# Nanobody substitutions against an ABM domain-containing protein

The target is an ABM domain-containing protein from Alphaproteobacteria.

Target sequence: MTIPPSDQVQLVAYLVAKPGQEQALTDAITGIVPAVLTEPGCLAYSAHVSREHPGTIVMYEVWQDQAALDAHAKGASFTGLAAQFDTLLGEPLRIDLLRRIA

Starting nanobody, numbered sequentially: EVQLVESGGGVVQPGGSLRLSCAASGFTIIFEFLYWYRQAAGIERELIASIDVPDDTKYVKSVKGRFTISRDNSENTMYLQMNSLRAEDTGLYYCATAGFLGTSSPEPTHWGQGTLVTVSS

In silico complex, binder last:
Amino acid sequence: MTIPPSDQVQLVAYLVAKPGQEQALTDAITGIVPAVLTEPGCLAYSAHVSREHPGTIVMYEVWQDQAALDAHAKGASFTGLAAQFDTLLGEPLRIDLLRRIA
Amino acid sequence: EVQLVESGGGVVQPGGSLRLSCAASGFTIIFEFLYWYRQAAGIERELIASIDVPDDTKYVKSVKGRFTISRDNSENTMYLQMNSLRAEDTGLYYCATAGFLGTSSPEPTHWGQGTLVTVSS
Repeated sequence: MTIPPSDQVQLVAYLVAKPGQEQALTDAITGIVPAVLTEPGCLAYSAHVSREHPGTIVMYEVWQDQAALDAHAKGASFTGLAAQFDTLLGEPLRIDLLRRIA
Repeated sequence: EVQLVESGGGVVQPGGSLRLSCAASGFTIIFEFLYWYRQAAGIERELIASIDVPDDTKYVKSVKGRFTISRDNSENTMYLQMNSLRAEDTGLYYCATAGFLGTSSPEPTHWGQGTLVTVSS
């Protein structure tokens, strides 16, 4: 039994560390993953380091619907992480929305 | 291609209302700071309203209580509800966005082309 995918929000997020902040960014992101996975409507939330650009963390996320993602953006886990972005990120957060094709 | 396209401008009498829309394409507004600016003839473009990622809003004094900025992430669109319009609100209204880097008021990196609002009797 599967949840209908037509309402789901799937995305990739790119977080590029400032030089020298790569481990701190990794730690901050990995620190919130368990809590985010318990958020209502979180269907997938995984963090990856780019093999081509080691200072870049790539998130893959699936949310039940837009409301779940909107709630995540206001939630304690994301806002706590985002409060560190001035220190940790070298460029603005970038999001690619995805549409499943297979 | 990144685009912001404003709509909803027009001619309205003093005391009237208008709702401006700003549709984004080529990127998502979900994690962007969103702004409305206006420009009256002969005056520099001024910031009048902003909404950040957790949806805190800020307004300049001249519009506070009359204008409401909002976003609809599912439509990739931001709005400006303008009530109790006055002649001084006449101008070209621009939407703008800035990437989320944790600062409280980043400079815009994307701009729309503007929609004209005329308040006259």

All structures here are computed, and each substitution's effect is inferred from those predictions rather than measured.

## F31W and F100Y

F31W with F100Y is predicted to render the binder far less potent. Its Phe31 (CDR1) originally rests against target Ala73, Phe78, Leu93 and Ile95, and its Phe100 (CDR3) against target Phe78, Ala82 and Phe85. The mutant has no reliable placement; either larger side chain might crowd this hydrophobic surface.

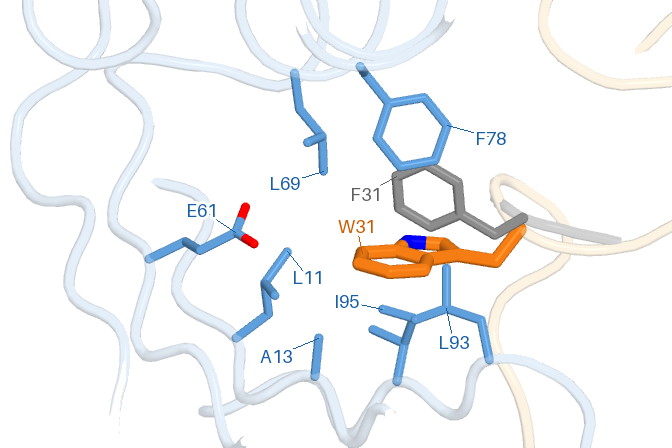
F31W overlaid on the parent pose, with the old side chain gray, the new one orange and target residues, including Phe78, Leu93 and Ile95, blue. Only one of the repeated predictions is pictured each time, with dashes for its possible hydrogen bonds; the text follows the consensus of the predictions, so the two can differ.

## I30F and D55E

Modeled next is I30F with D55E, which appears to impair binding. In the parent sequence, Ile30 (CDR1) touches target Leu69, and Asp55 (CDR2) forms a salt bridge with target Lys74. Hydrophobicity and charge are preserved, suggesting a size problem, but the mutant's position is uncertain.

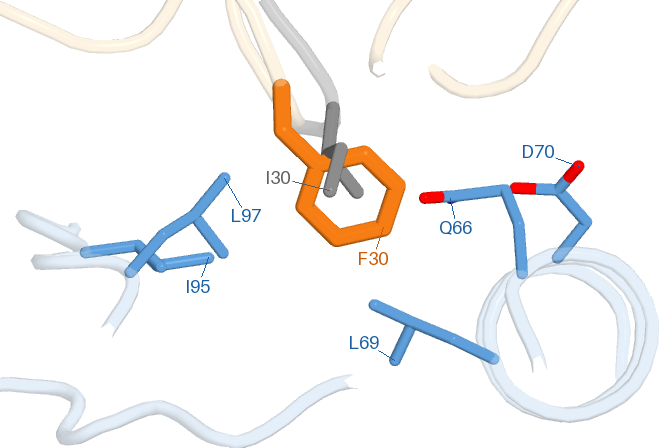
I30F with target Gln66, Leu69 and Leu97.

## F31L and V53E

With F31L and V53E, the binder is predicted to rank far below the parent sequence. It loses an aromatic ring and gains a charge at CDR2 position 53, which only grazed target Phe78. Either could suit nonpolar surroundings poorly, though no dependable pose emerges.

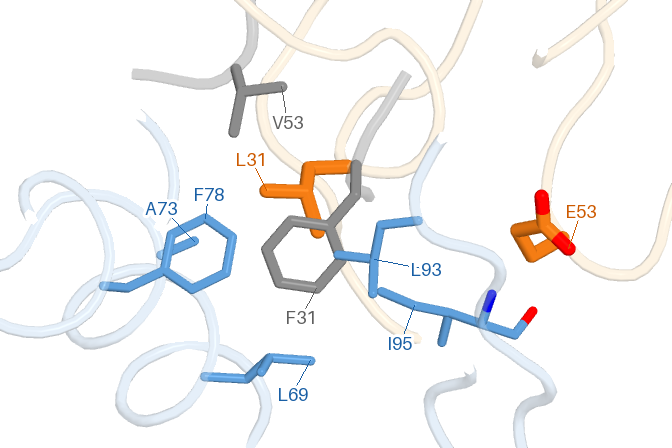
F31L and V53E with target Ala73, Phe78 and Leu93.

## F31M and D55Q

Predicted affinity for F31M with D55Q is compromised. Binder Met31 keeps target Phe78, Leu93 and Ile95 but loses Ala73. The neutral Gln55 still touches target Lys74, without the salt bridge. Either loss could matter.

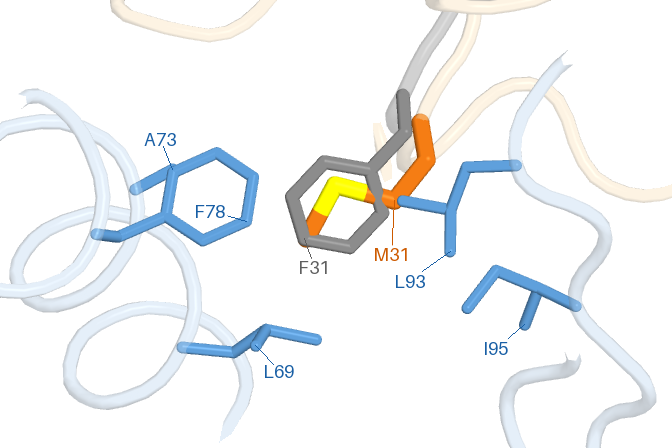
F31M with target Ala73, Phe78, Leu93 and Ile95.

## F31I and G102D

Given F31I and G102D, the binder is expected to bind far worse. It cannot be placed confidently. Branched isoleucine may fill the ring's space badly, while aspartate adds a negative charge where CDR3's Gly102 brushed target Ala82, Phe85 and the acidic Asp86.

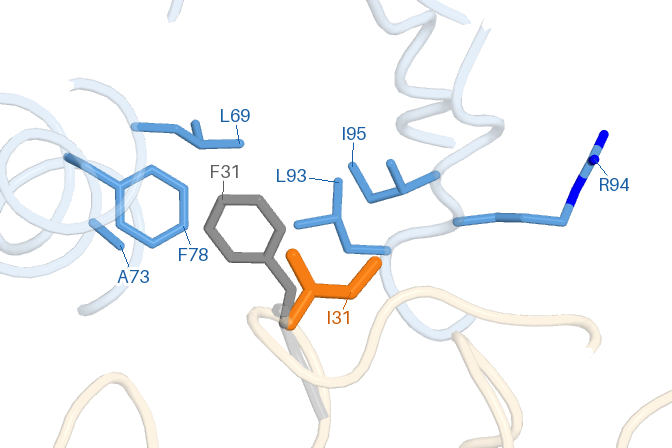
F31I overlaid on the parent pose, with target Phe78, Leu93 and Ile95.

## F100L and T103A

F100L with T103A renders the binder far less potent in the prediction. In the parent's CDR3, Phe100 shares a backbone hydrogen bond with target Leu93, and Thr103's backbone bonds to target Asp86. Both bonds could in principle survive, so altered packing or loop shape may be responsible; the mutant's contacts are unresolved.

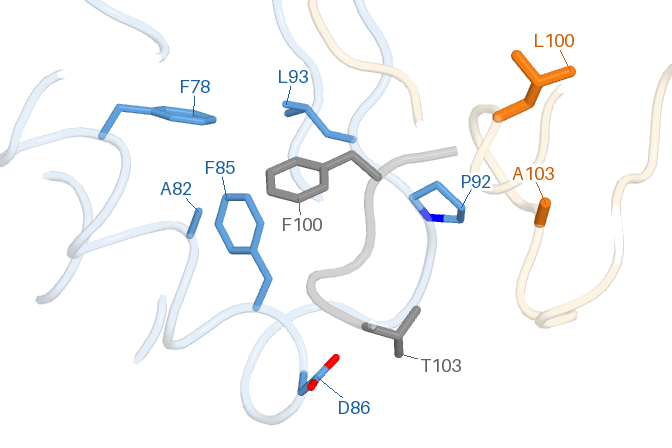
F100L and T103A overlaid on the parent pose, with target Phe85, Asp86 and Leu93.

## G99E

Here G99E is modeled alone, and it appears to weaken binding. Binder Gly99 (CDR3) scarcely reaches target Pro92. No trustworthy pose results, but the loop may need glycine's small size or backbone freedom.

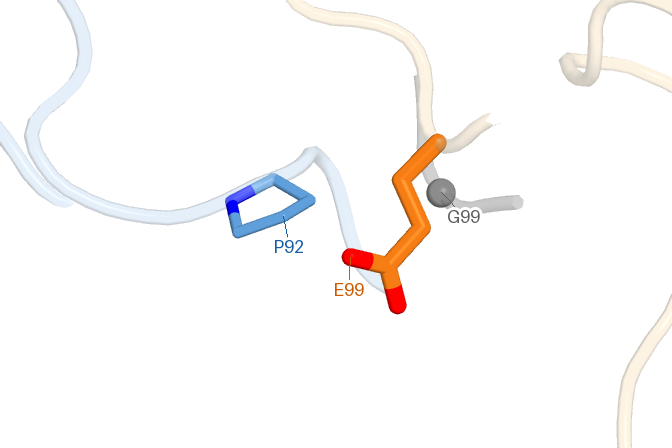
G99E with target Pro92.

## F100V and L101A

With F100V and L101A, the binder is predicted to rank alongside the parent sequence, which is retained. Binder Val100 keeps only target Phe85 and the backbone bond to Leu93. Binder Leu101 lay against target Leu89, Glu91 and Pro92, whereas alanine reaches only Pro92. The contacts do not explain why this loss is tolerated.

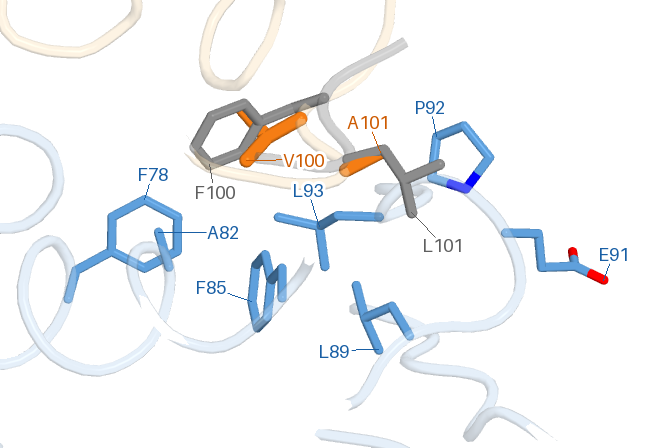
F100V and L101A with target Phe85, Pro92 and Leu93.

## I30N

Expected affinity for I30N is severely compromised. The mutant has no settled pose. A polar amide is probably a poor replacement for isoleucine against the hydrophobic side chain of target Leu69.

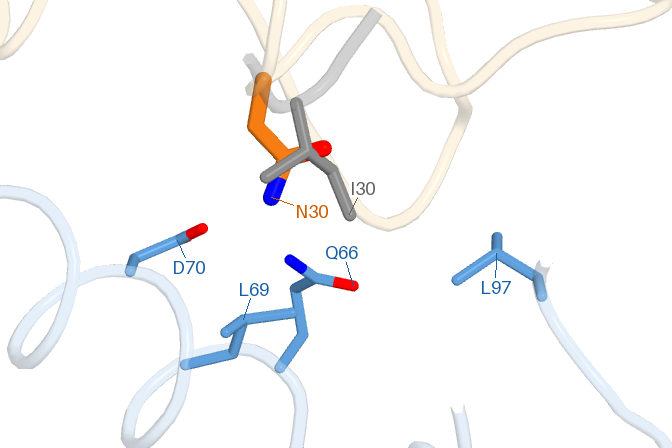
I30N overlaid on the parent pose, with target Gln66, Leu69 and Leu97.

## F100Y

Given F100Y alone, the binder is expected to bind about as before, so the parent sequence stays. Tyrosine preserves the packing on target Phe78, Ala82 and Phe85 and the backbone bond to Leu93. This implicates F31W, alone or in combination, in the first mutant's decline.

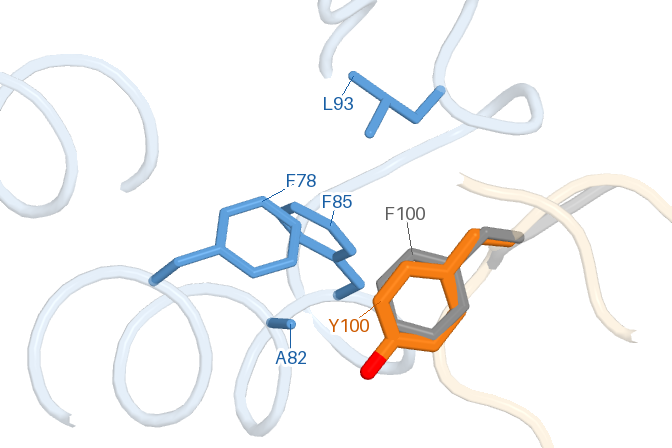
F100Y with target Phe78, Ala82, Phe85 and Leu93.

## F31Y and F100L

F31Y with F100L is predicted to make the binder far less potent. Both positions originally meet target Phe78, and no reliable arrangement is found for the mutant. F100L now features in two large declines, although neither isolates it.

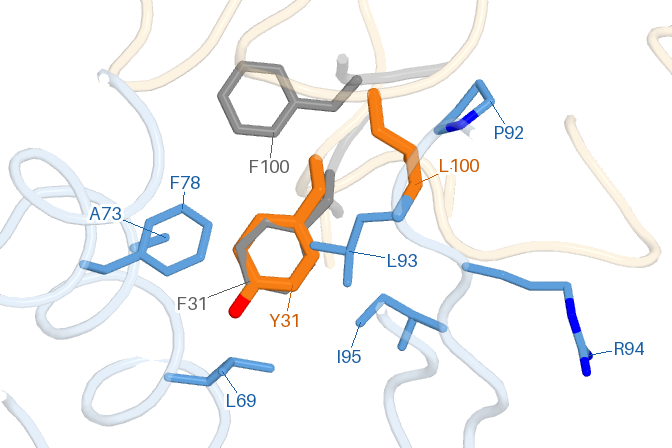
F31Y and F100L with target Phe78, Leu93 and Ile95.

## P54V and L101R

Modeled in this mutant is P54V with L101R, which appears to enhance binding and becomes the parent sequence. Binder Val54 (CDR2) rests against target Lys74, which proline hardly reached. Binder Arg101 lies along target Gly90, Glu91 and Pro92 and hydrogen-bonds to the backbones of Asp86 and Leu89. Together these gains may outweigh its closeness to the positive target Lys18.

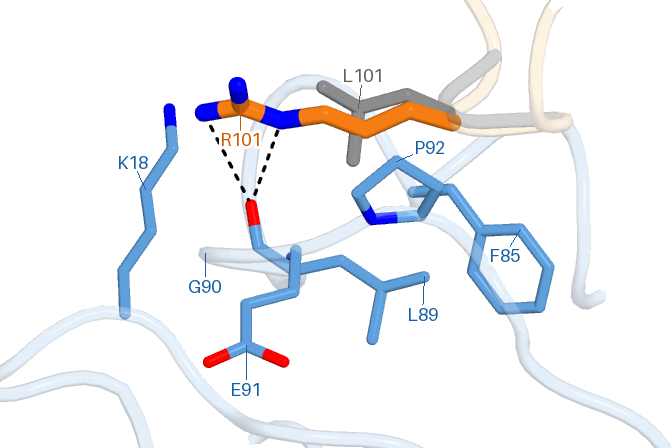
L101R with target Lys18, Leu89, Glu91 and Pro92.

## I30H

With I30H, the binder is predicted to rank far below the new parent sequence. Histidine trades target Leu69 for a hydrogen bond to Gln66 and contact with Leu97. Binder Arg101 also loses its bond to target Leu89, its contact with Gly90 and its proximity to Lys18. As with asparagine, polarity seems unwelcome at position 30.

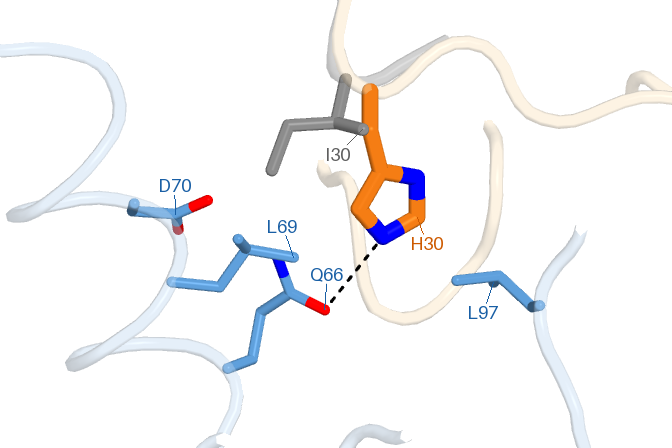
I30H with target Gln66, Leu69 and Leu97.

## I30L and F31Y

Predicted affinity for I30L with F31Y is improved, and both are carried forward. Binder Leu30 still meets target Leu69, Tyr31 keeps phenylalanine's partners, and Arg101 gains packing against target Leu89. A subtly better fit is plausible, but neither substitution can take sole credit. Tyr31 is evidently acceptable here, despite the earlier decline alongside F100L.

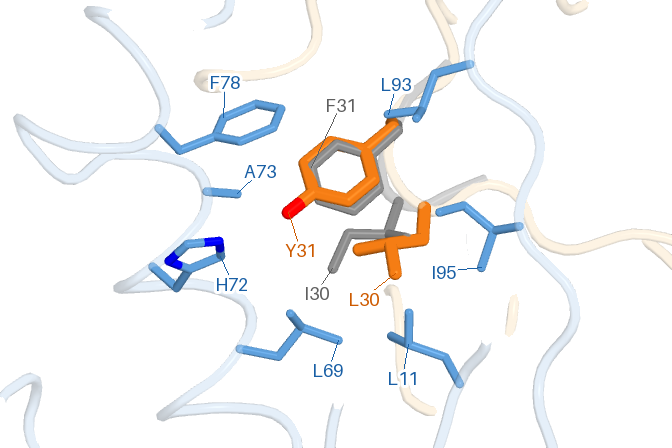
I30L and F31Y with target Leu69, Ala73, Phe78 and Ile95.

## R101Y

Given R101Y, the binder is predicted to bind worse. Tyrosine still covers target Leu89, Glu91 and Pro92 and removes the like charge near Lys18, but loses the hydrogen bond to Leu89's backbone. That bond may be worth more than the repulsion costs.

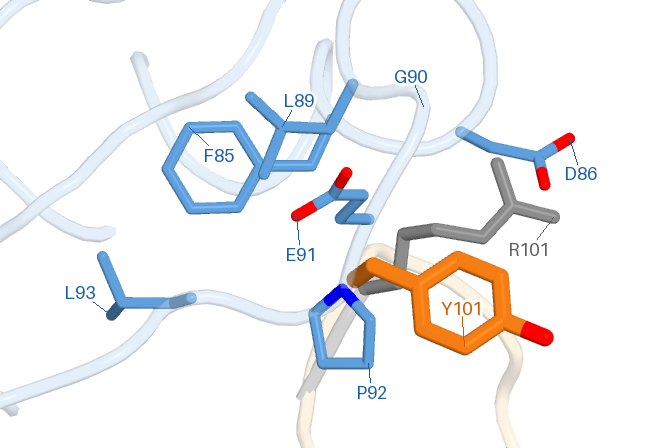
R101Y with target Leu89, Glu91 and Pro92.

## E32R

E32R is predicted to render the binder more potent, and it joins the parent sequence. Neither residue at this CDR1 position touches the target consistently, so contacts do not explain the gain. The charge reversal might act through longer-range electrostatics or loop conformation.

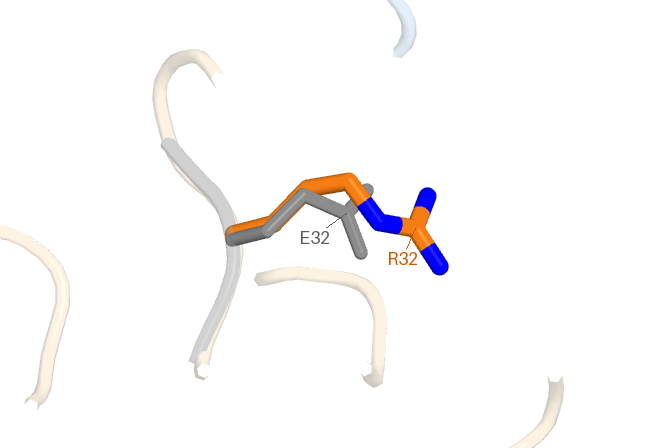
E32R, with no target residue near enough to draw.

## F100I and G102I

Modeled together, F100I and G102I appear to impair binding greatly. The binder loses the ring against target Phe78, Ala82 and Phe85 and gains bulk where glycine skimmed target Phe85 and Asp86. Crowding or CDR3 distortion is possible, but the pose is uncertain.

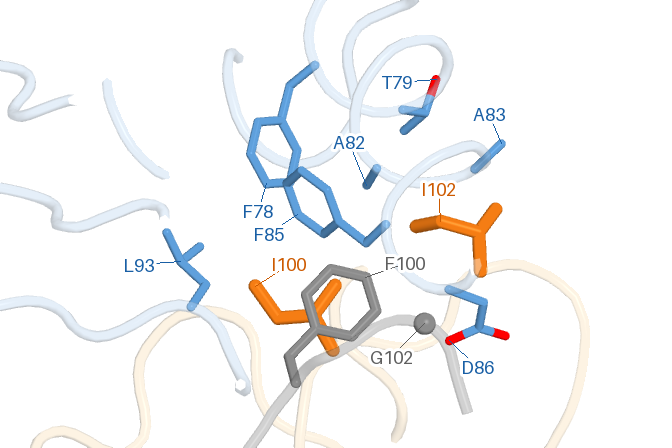
F100I and G102I with target Phe78, Ala82, Phe85 and Asp86.

## Y31D and R101L

With Y31D and R101L, the binder is expected to rank far below the parent sequence. No convincing complex emerges. Aspartate would put a charge against target Phe78, Leu93 and Ile95, while leucine's side chain cannot hydrogen-bond to target Leu89; both may contribute.

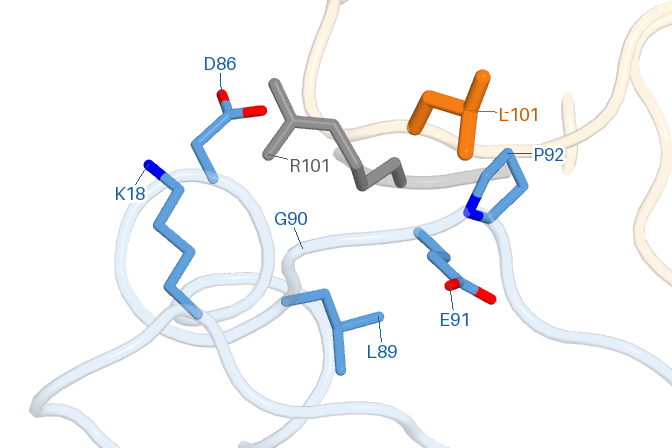
R101L overlaid on the parent pose, with target Lys18, Leu89 and Pro92.

## Combining I30L, F31Y, E32R, P54V and L101R

The best design carries these substitutions, has a confidently modeled interface and is predicted to bind far better than the starting nanobody.

Final sequence: EVQLVESGGGVVQPGGSLRLSCAASGFTILYRFLYWYRQAAGIERELIASIDVVDDTKYVKSVKGRFTISRDNSENTMYLQMNSLRAEDTGLYYCATAGFRGTSSPEPTHWGQGTLVTVSS

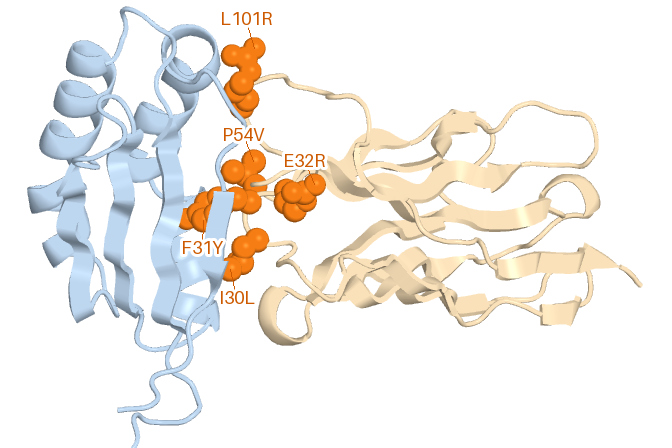
The whole final complex, with the target pale blue, the binder pale orange and side chains changed from the start as orange spheres.

The predictions favor a hydrophobic CDR1 anchor: leucine or isoleucine at binder position 30 against target Leu69, and tyrosine or phenylalanine at 31 against target Ala73, Phe78, Leu93 and Ile95. Leu30 with Tyr31 is the preferred pair, followed by arginine at 32. In CDR2, the favored design places Val54 and the acidic Asp55 against target Lys74.

In CDR3, position 100 pairs with target Leu93's backbone and accepts phenylalanine or tyrosine, or valine alongside Ala101. Arginine is favored at 101, where it hydrogen-bonds to target Leu89. The unchanged binder Thr28, Asn73, Ser74 and Thr103 complete the interface.

The predictions argue against polar residues at 30 and glutamate at 99. On evidence from paired substitutions only, they also disfavor tryptophan or nonaromatic residues at 31, leucine or isoleucine at 100, and replacing Gly102.